# Nanobody design against a phage tail protein

Target, phage tail protein: MKLRDKILNVQDIRAEKLEVPEWGVEVLVKALKGSQRAELLQNNINAKTGEMNLKTLYTELVIASTCDPETQEPVFASSDRDTLAEKSGAVLERIAQLAMRLSGLTQNAVDGMAKN

Starting nanobody, numbered sequentially along the chain: QVQLVETGGGSVQAGDSLTLSCAASERIESLFYLGWYRQVPGKEREPVAALYVRFDFINYADSVEGRFTISRDNAKNTMYLRMSSLKPEDTAVYYCAAGDRSGGTLPLAYWGQGTQVTVSS

Structure prediction before any mutation:
């Protein structure tokens, strides 16, 4: 097998279980794929103003990242967006922040490697 | 309350480069958003380049992508806009802007006074 084929066939997506007591469940939070990160961020920026809608961004991150820990399948679909948007902002933010951390999006992780 | 001061504007020829600076009175690494906007008289102010600090994500307007680069130096509390391959249509007043977190939308709460960039053909 060529190196290219070996790399493309390997799963490199980080995941971490998260207790969500407010919902009475445990979920599996998966890192975003490279293609998902940029798309989600850009889709939540108003091109005319440059303003980012954090509420809709965090909801989209939850949909994209939250999986069943036993089946590893996504828990939510896009059709759940409006219902999820009515859930606790703090819970949505907590899940979204874990997804971003697993995806290497935290400033501290990037800055720590890039400094000096 | 964050104060922002732009410097580095001026008159240049088409094809030249120019770097704008935006000094902040407080730590820029604790802000959520840093950005550059521009305004031509008689038109609305438009975004040019934005750094969403919390996400380590940069977004550019289509008209400047590949020519302009936003960056920052946290130690100096300063944001930069390096403008290359300047065109006459880049002539505008350039503003730096910053925002902190909000409940659902990132409002642009702090604005600089603006610096003129003029590009002659």
């Amino acid at each position: 097998m060529k190196l290219r084929d070996k790399i493309l066939n390997v799963q490199d997506i980080r995941a971490e279980k998260l207790e969500v007591p407010e919902w009475g469940v445990e979920v599996l939070v998966k890192a975003l794929k490279g293609s998902q990160r940029a798309e989600l961020l850009q889709n939540n920026i108003n091109a005319k103003t440059g303003e980012m809608n954090l509420k809709t961004l965090y909801t989209e991150l939850v949909i994209a990242s939250t999986c069943d820990p036993e089946t590893q399948e996504p828990v939510f679909a896009s059709s759940d967006r409006d219902t999820l948007a009515e859930k606790s902002g703090a819970v949505l933010e907590r899940i979204a922040q874990l997804a971003m951390r697993l995806s290497g999006l935290t400033q501290n992780a990037v800055d720590g490697m890039a400094k000096n | 309350q964050v104060q922002l001061v732009e410097t580095g504007g001026g008159s240049v020829q088409a094809g030249d480069s120019l770097t704008l600076s935006c000094a902040a009175s407080e730590r820029i690494e604790s802000l959520f958003y840093l950005g550059w906007y521009r305004q031509v008289p008689g038109k609305e102010r438009e975004p040019v380049a934005a750094l969403y600090v919390r996400f380590d994500f940069i977004n550019y307007a289509d008209s400047v992508e590949g020519r302009f680069t936003i960056s920052r130096d946290n130690a100096k509390n300063t944001m930069y806009l390096r403008m290359s391959s300047l065109k006459p249509e880049d002539t505008a007043v350039y503003y730096c802007a910053a925002g902190d977190r909000s409940g659902g939308t990132l409002p642009l709460a702090y604005w600089g006074q603006g610096t003129q960039v003029t590009v002659s053909s």

All structures and outcomes described here were computed rather than measured.

## CDR2 and the neighboring loops

Trial 1 changed binder Phe55 to Ser and Gly104 to Arg. For this variant, predicted association with the target was strongly disfavored relative to the starting design, which remained the running best. Phe55 had rested against target Leu41, Met52, Leu54, Leu57 and Met100, while Gly104 only grazed the target. The variant could not be placed reliably. A small, polar serine would cover that hydrophobic patch poorly, although the arginine may also have contributed.

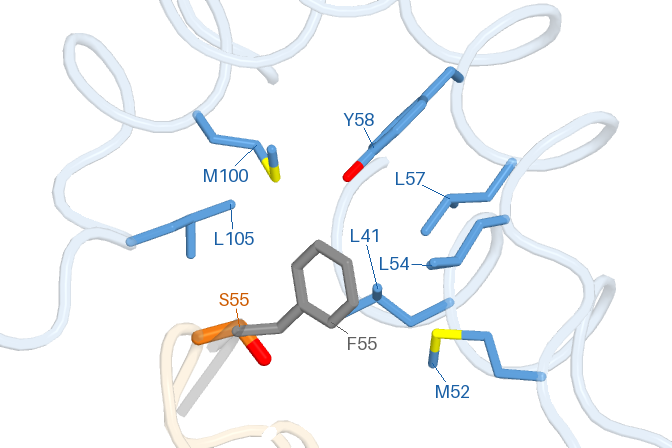
Phe55 to Ser overlaid on the earlier pose, with the old side chain gray, the new one orange, and target residues including Leu41, Leu57 and Met100 blue. The close-ups each come from a single predicted structure, whose polar contacts are dashed; the discussion ignores those that don't recur across predictions.

Trial 2 changed binder Phe57 to Ile and Gly104 to Tyr, and engagement was predicted to be severely impaired. Phe57 had lain across target Ala38, Leu41, Gln42 and Ile45. No dependable model of the new contacts emerged. A branched isoleucine may not span that surface as a flat ring does, but its effect could not be separated from the tyrosine's.

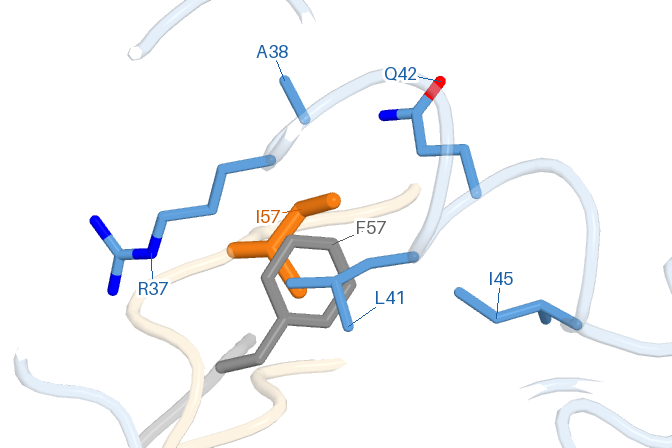
Phe57 to Ile, with target Ala38, Leu41, Gln42 and Ile45.

In the trial 3 variant, with binder Phe32 to Trp and Asp56 to Pro, the modelled interaction was greatly weakened. Phe32 had contacted target Met52 and Leu54, and the Asp56 backbone had hydrogen-bonded to target Arg37. The variant's placement was uncertain. Proline could have distorted the CDR2 turn, or tryptophan could have crowded its neighbors.

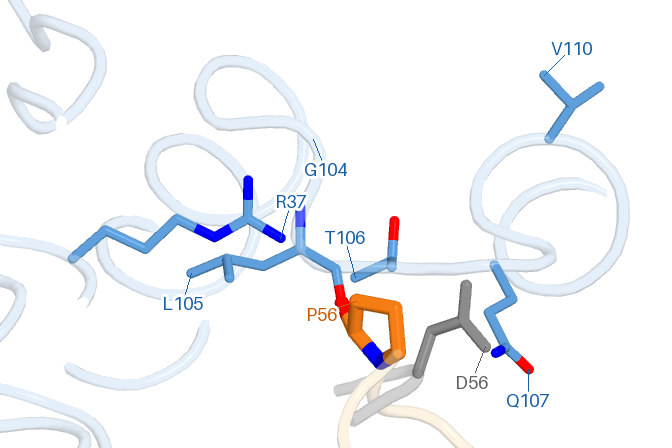
Asp56 to Pro, with target Arg37, Leu105, Thr106 and Gln107.

In trial 4, binder Tyr52 to Met with Gly104 to Gln was predicted to weaken binding sharply. Tyr52 had pressed against target Ile45 and Met52 and hydrogen-bonded to the backbone of target Gly50. Methionine offers neither the ring nor the hydroxyl, a plausible cause, although the double variant gave no trustworthy pose in which to check this.

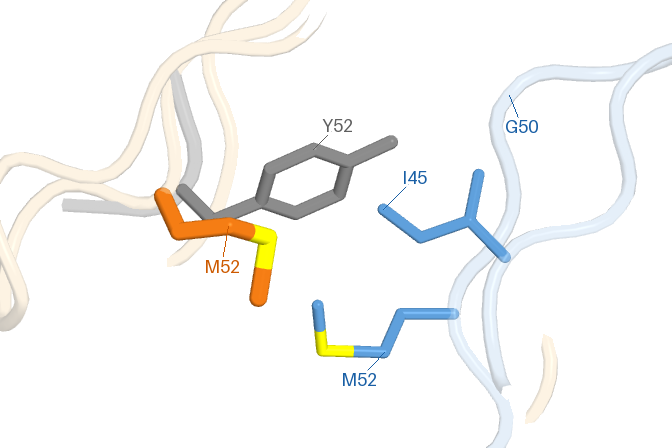
Tyr52 to Met overlaid on the earlier pose, with target Ile45, Gly50 and Met52.

## CDR3 and the target surface around Leu54

Trial 5 applied Glu29 to Ser and Thr105 to Glu to the running best, still the starting design, and the pair favored binding in the prediction. Binder position 29 had no stable target contact before or after. Thr105 had brushed target Glu51 through Leu54, whereas Glu105 brushed only Glu51. The binder shifted, and its Phe32 left target Leu54. These contacts did not explain the gain. Both substitutions were carried forward.

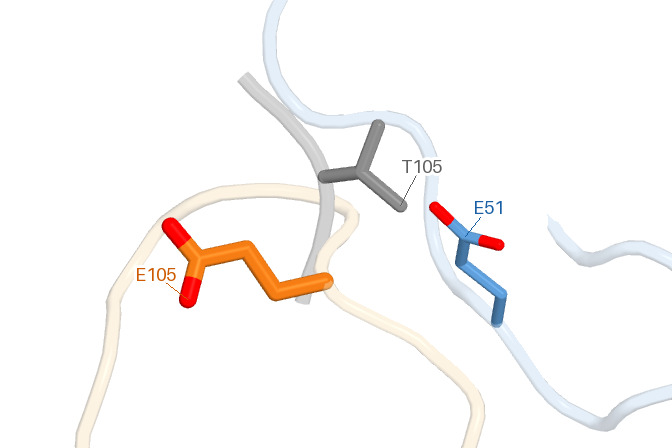
Thr105 to Glu near target Glu51, with the old binder overlaid on the new pose.

Trial 6 changed binder Gly99 to Ala, Gly104 to Leu and Pro107 to Phe. With these, computed binding came out stronger than for the running best. Where Gly104 had made no lasting contact, leucine reached target Leu54, Lys55, Tyr58 and Gly89. Position 99 stayed off the target, and Phe107 only skimmed target Glu51. As the pose adjusted, binder Phe32 regained target Leu54 and binder Arg101 formed a salt bridge with target Glu93. The added hydrophobic packing was a plausible contributor, but no substitution was tested alone. All three joined the running best.

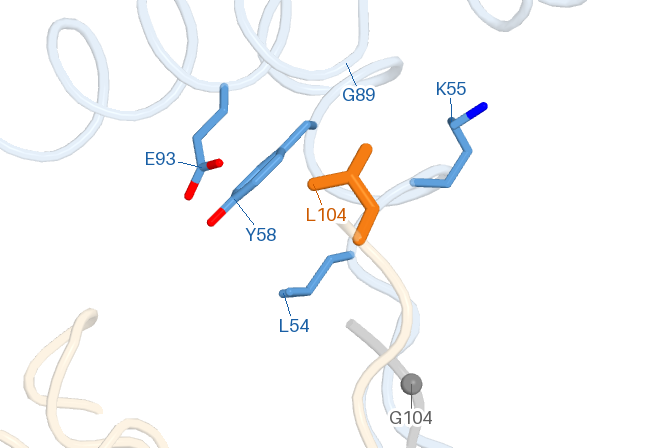
Gly104 to Leu among target Leu54, Lys55, Tyr58, Gly89 and Glu93, with the old binder overlaid on the new pose.

## The CDR1 and CDR2 face

Trial 7 changed binder Phe32 to Thr, Phe55 to Leu and Phe107 to Trp. For this binder, predicted association was heavily disfavored relative to the running best. Thr32 lost target Leu54, and Trp107 lost the faint contact with target Glu51. Leu55 kept target Leu57, Tyr58 and Met100 but gave up Leu41, Met52, Leu54 and the backbone hydrogen bond to Arg37. The binder moved, pulling its Phe57 off target Ala38, Gln42 and Ile45. New contacts, including a salt bridge from binder Arg54 to target Glu93, apparently could not replace the aromatic packing.

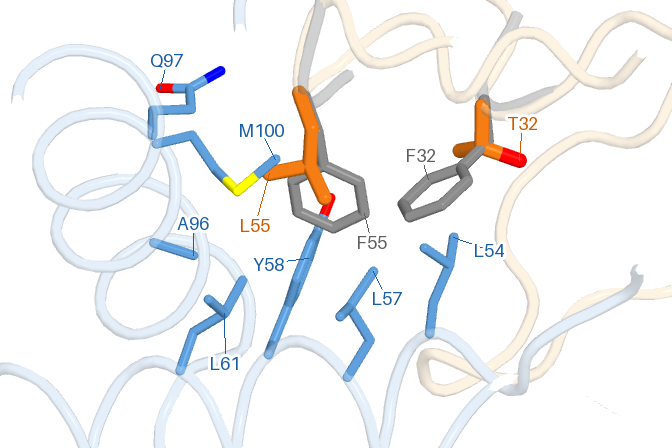
Phe55 to Leu and Phe32 to Thr near target Leu54, Leu57, Tyr58 and Met100, with the old binder overlaid on the new pose.

When the binder took on Leu34 to Ile and Val53 to Gln in trial 8, its engagement was expected to be preserved. Neither position held a consistent target contact before or after, which probably explained the tolerance despite a shift in pose. Neither substitution was kept.

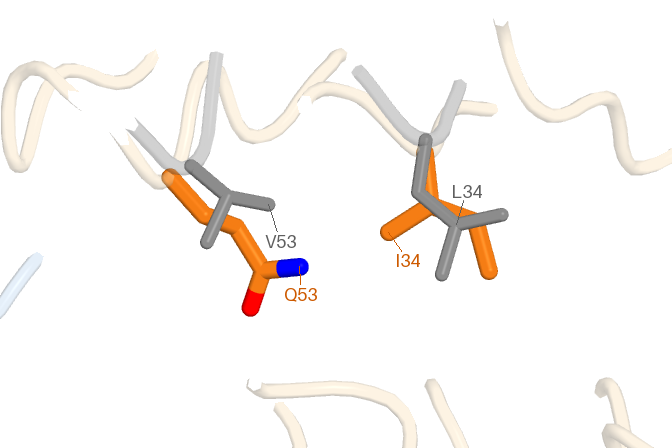
Val53 to Gln and Leu34 to Ile, with no target residue close enough to draw.

In the trial 9 variant, with binder Tyr52 to Asp and Asn59 to Thr, the predicted interaction was much weakened. Both original residues had leaned on target Ile45. Tyr52 had also engaged target Gly50 and Met52, and Asn59 had hydrogen-bonded to target Gln42. As with methionine at position 52, no reliable pose resulted. This suggested a need for the tyrosine, though each replacement came with another substitution.

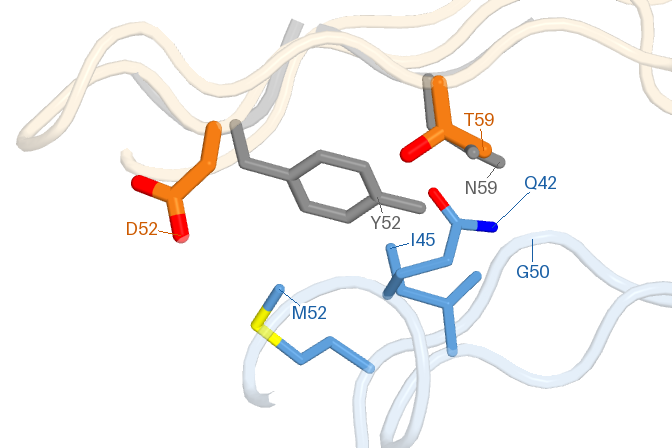
Tyr52 to Asp and Asn59 to Thr overlaid on the earlier pose, with target Gln42, Ile45, Gly50 and Met52.

## The target loop at Gly50 and Glu51

In trial 10, binder Tyr33 to Met with Leu108 to Ile was predicted to strengthen binding. Position 33 only grazed target Gly50 with either side chain. Ile108 retained leucine's packing against target Glu51 and added a backbone hydrogen bond to it, while binder Arg101 settled onto target Leu54 in an altered pose. Isoleucine's branching close to the main chain may have positioned the CDR3 backbone better, or Met33 may have helped indirectly. Both entered the running best.

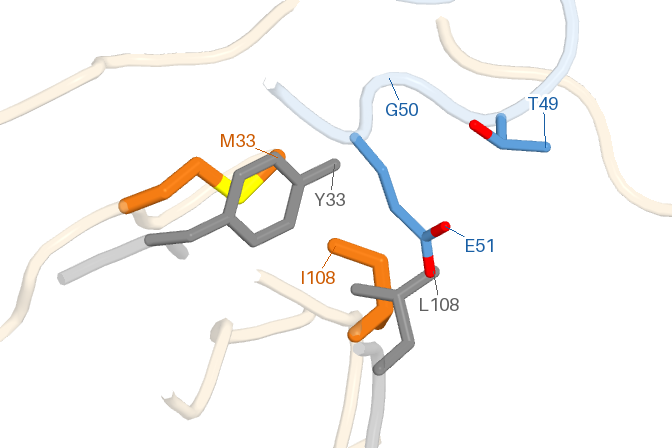
Leu108 to Ile and Tyr33 to Met, with target Thr49, Gly50 and Glu51.

## The target helices at Tyr58 and Glu93, and their surroundings

Applied to the running best in trial 11, Arg54 to Glu with Leu106 to Ser was roughly binding-neutral in the prediction. Binder position 54 traded packing against target Gln107 for hydrogen bonds to Tyr58 and Gln97, close to the like charge of target Glu93. Ser106 lost leucine's contacts with target Met52 and Leu54, but in the shifted pose binder Phe32 and Phe107 picked those residues up. Binder Ile108 let go of target Glu51. Gains and losses may have cancelled, and the pair was not retained.

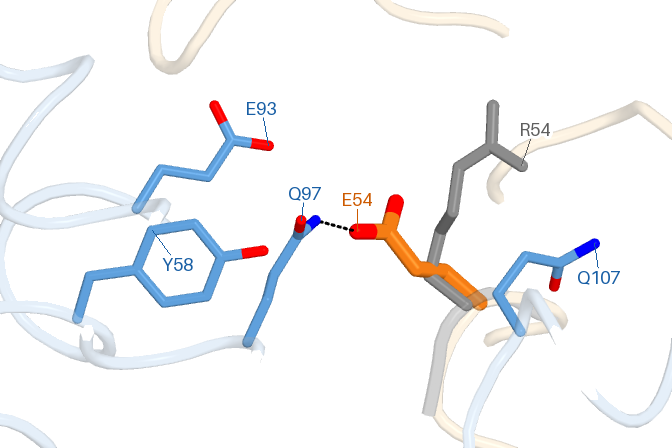
Arg54 to Glu, with target Tyr58, Glu93, Gln97 and Gln107.

With binder Asp56 to Ile and Leu104 to Gln in trial 12, modelled binding came out far weaker than for the running best. Position 56 exchanged a glancing contact with target Leu105 for a backbone hydrogen bond to Arg37. Gln104 formed main-chain hydrogen bonds with target Leu54 and Lys55 and still lay against Lys55, but lost the packing against Leu54, Tyr58 and Gly89. Binder Pro47 also left target Thr49. The new hydrogen bonds seemed a poor exchange for nonpolar contact, though Ile56 may have carried its own cost.

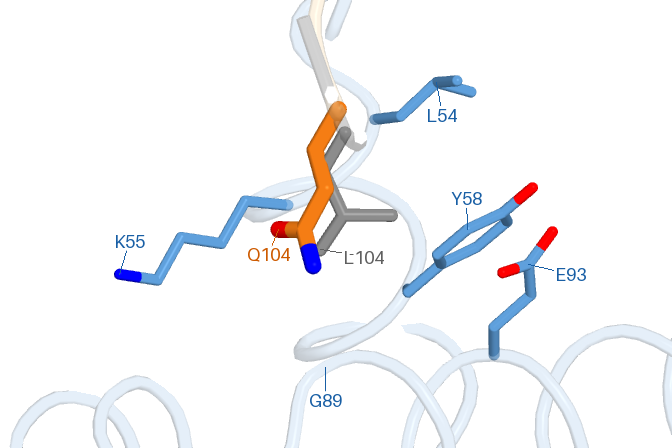
Leu104 to Gln, with target Leu54, Lys55, Tyr58 and Gly89.

For the trial 13 binder, carrying Leu51 to Tyr and Arg54 to Lys, predicted association was on par with the running best, which stayed in place. Position 51 made no stable target contact in either form, and Lys54 dropped arginine's contact with target Gln107. Together with trial 11, this suggested that the Gln107 contact contributed little.

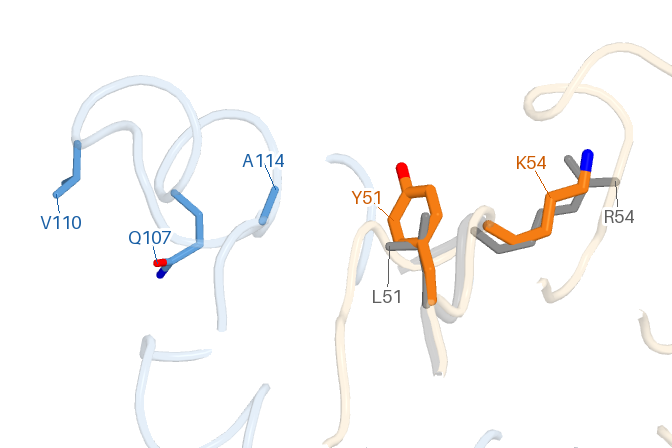
Arg54 to Lys and Leu51 to Tyr, with target Gln107, Val110 and Ala114.

Once the binder took on Arg101 to Tyr and Leu104 to Gln in trial 14, its engagement was expected to be badly impaired. Tyr101 stayed against target Leu54 and hydrogen-bonded to the Met52 backbone, but the salt bridge to Glu93 was gone. Gln104 again packed only against target Lys55. The pose moved, bringing binder Phe32 onto target Met52 and taking binder Ile108 off target Glu51. A second large loss involving Gln104 pointed toward a need for leucine, although the missing salt bridge could also have mattered.

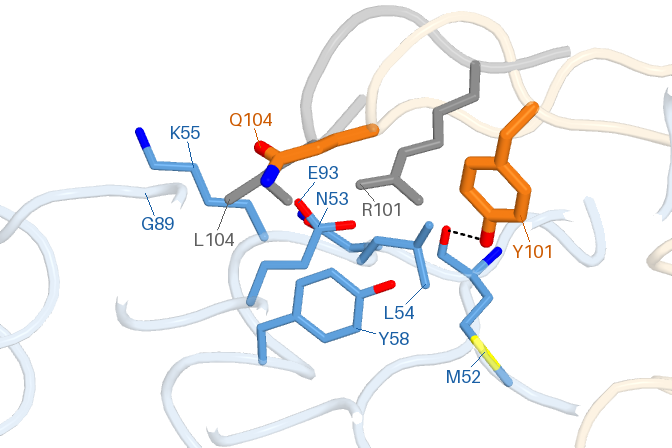
Leu104 to Gln and Arg101 to Tyr, with target Met52, Leu54, Lys55, Tyr58 and Glu93.

## The patch around target Leu54 and Met100

In the trial 15 variant, with binder Phe32 to His, Leu34 to Ile and Val53 to Asn, the computed interaction was preserved. His32 lost target Leu54, Asn53 lost a marginal contact with target Thr106, and position 34 stayed off the target. Binder Leu104 and Leu106 gained main-chain hydrogen bonds to target Leu54 and Met52, respectively. The Phe32 contact therefore appeared either minor or compensated. The running best was unchanged.

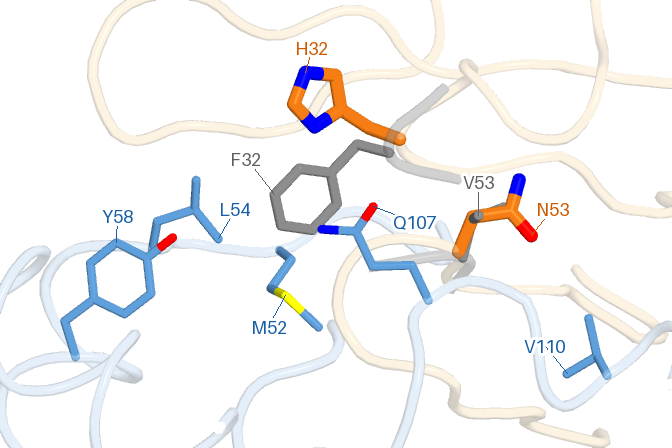
Val53 to Asn and Phe32 to His, with target Met52, Leu54, Tyr58 and Gln107.

In trial 16, binder Met33 to His with Phe55 to Ile was predicted to weaken binding greatly. His33 lost only a light touch on target Gly50. Ile55, in a shifted pose, kept target Tyr58 and Met100 but lost Leu41, Met52, Leu54, Leu57 and the backbone hydrogen bond to Arg37. As with leucine in trial 7, hydrophobicity without the ring's reach seemed insufficient, though a cost from histidine could not be excluded.

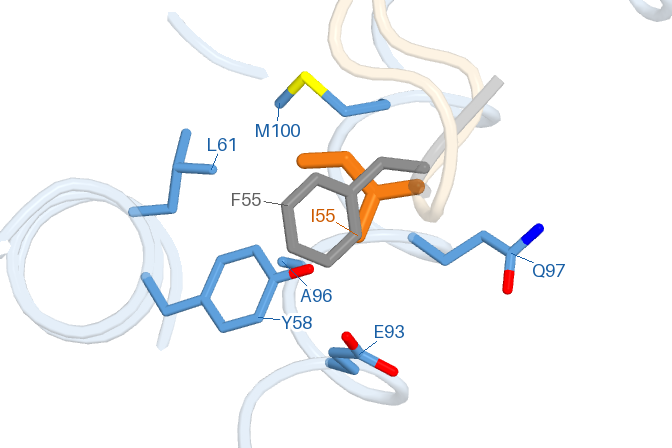
Phe55 to Ile near target Tyr58, Leu61 and Met100, with the old binder overlaid on the new pose.

## The whole interface

The best design overall came from trial 10 and was predicted to bind far better than the starting nanobody. It carried Glu29 to Ser, Tyr33 to Met, Gly99 to Ala, Gly104 to Leu, Thr105 to Glu, Pro107 to Phe and Leu108 to Ile.

Final sequence: QVQLVETGGGSVQAGDSLTLSCAASERISSLFMLGWYRQVPGKEREPVAALYVRFDFINYADSVEGRFTISRDNAKNTMYLRMSSLKPEDTAVYYCAAADRSGLELFIAYWGQGTQVTVSS

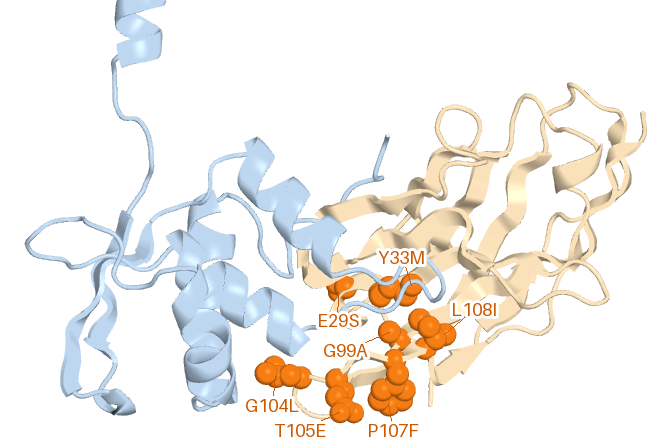
The final complex, with the target pale blue, the binder pale orange, and side chains that differ from the start as orange spheres.

The predictions favored an aromatic CDR2 on the binder: Phe55 on the hydrophobic target patch that includes Leu41, Leu57 and Met100, Phe57 along target Ala38 to Ile45, and Tyr52 supplying both packing and a hydrogen bond to target Gly50. In CDR3 they favored a design with nonpolar Leu104 against target Leu54 and Tyr58, positive Arg101 opposite target Glu93, and Ile108 beside target Glu51. Binder framework residues Tyr37 and Pro47 met the target loop around Thr49 but were never varied.

Binder positions 34, 51, 53 and 54 tolerated change, as did His32 and Ser106 when other contacts formed. Because substitutions always came in groups, each preference remained an inference. On that basis, the predictions argued against replacing the CDR2 rings, even with aliphatic side chains, and against trading the hydrophobic packing at position 104 for a polar residue.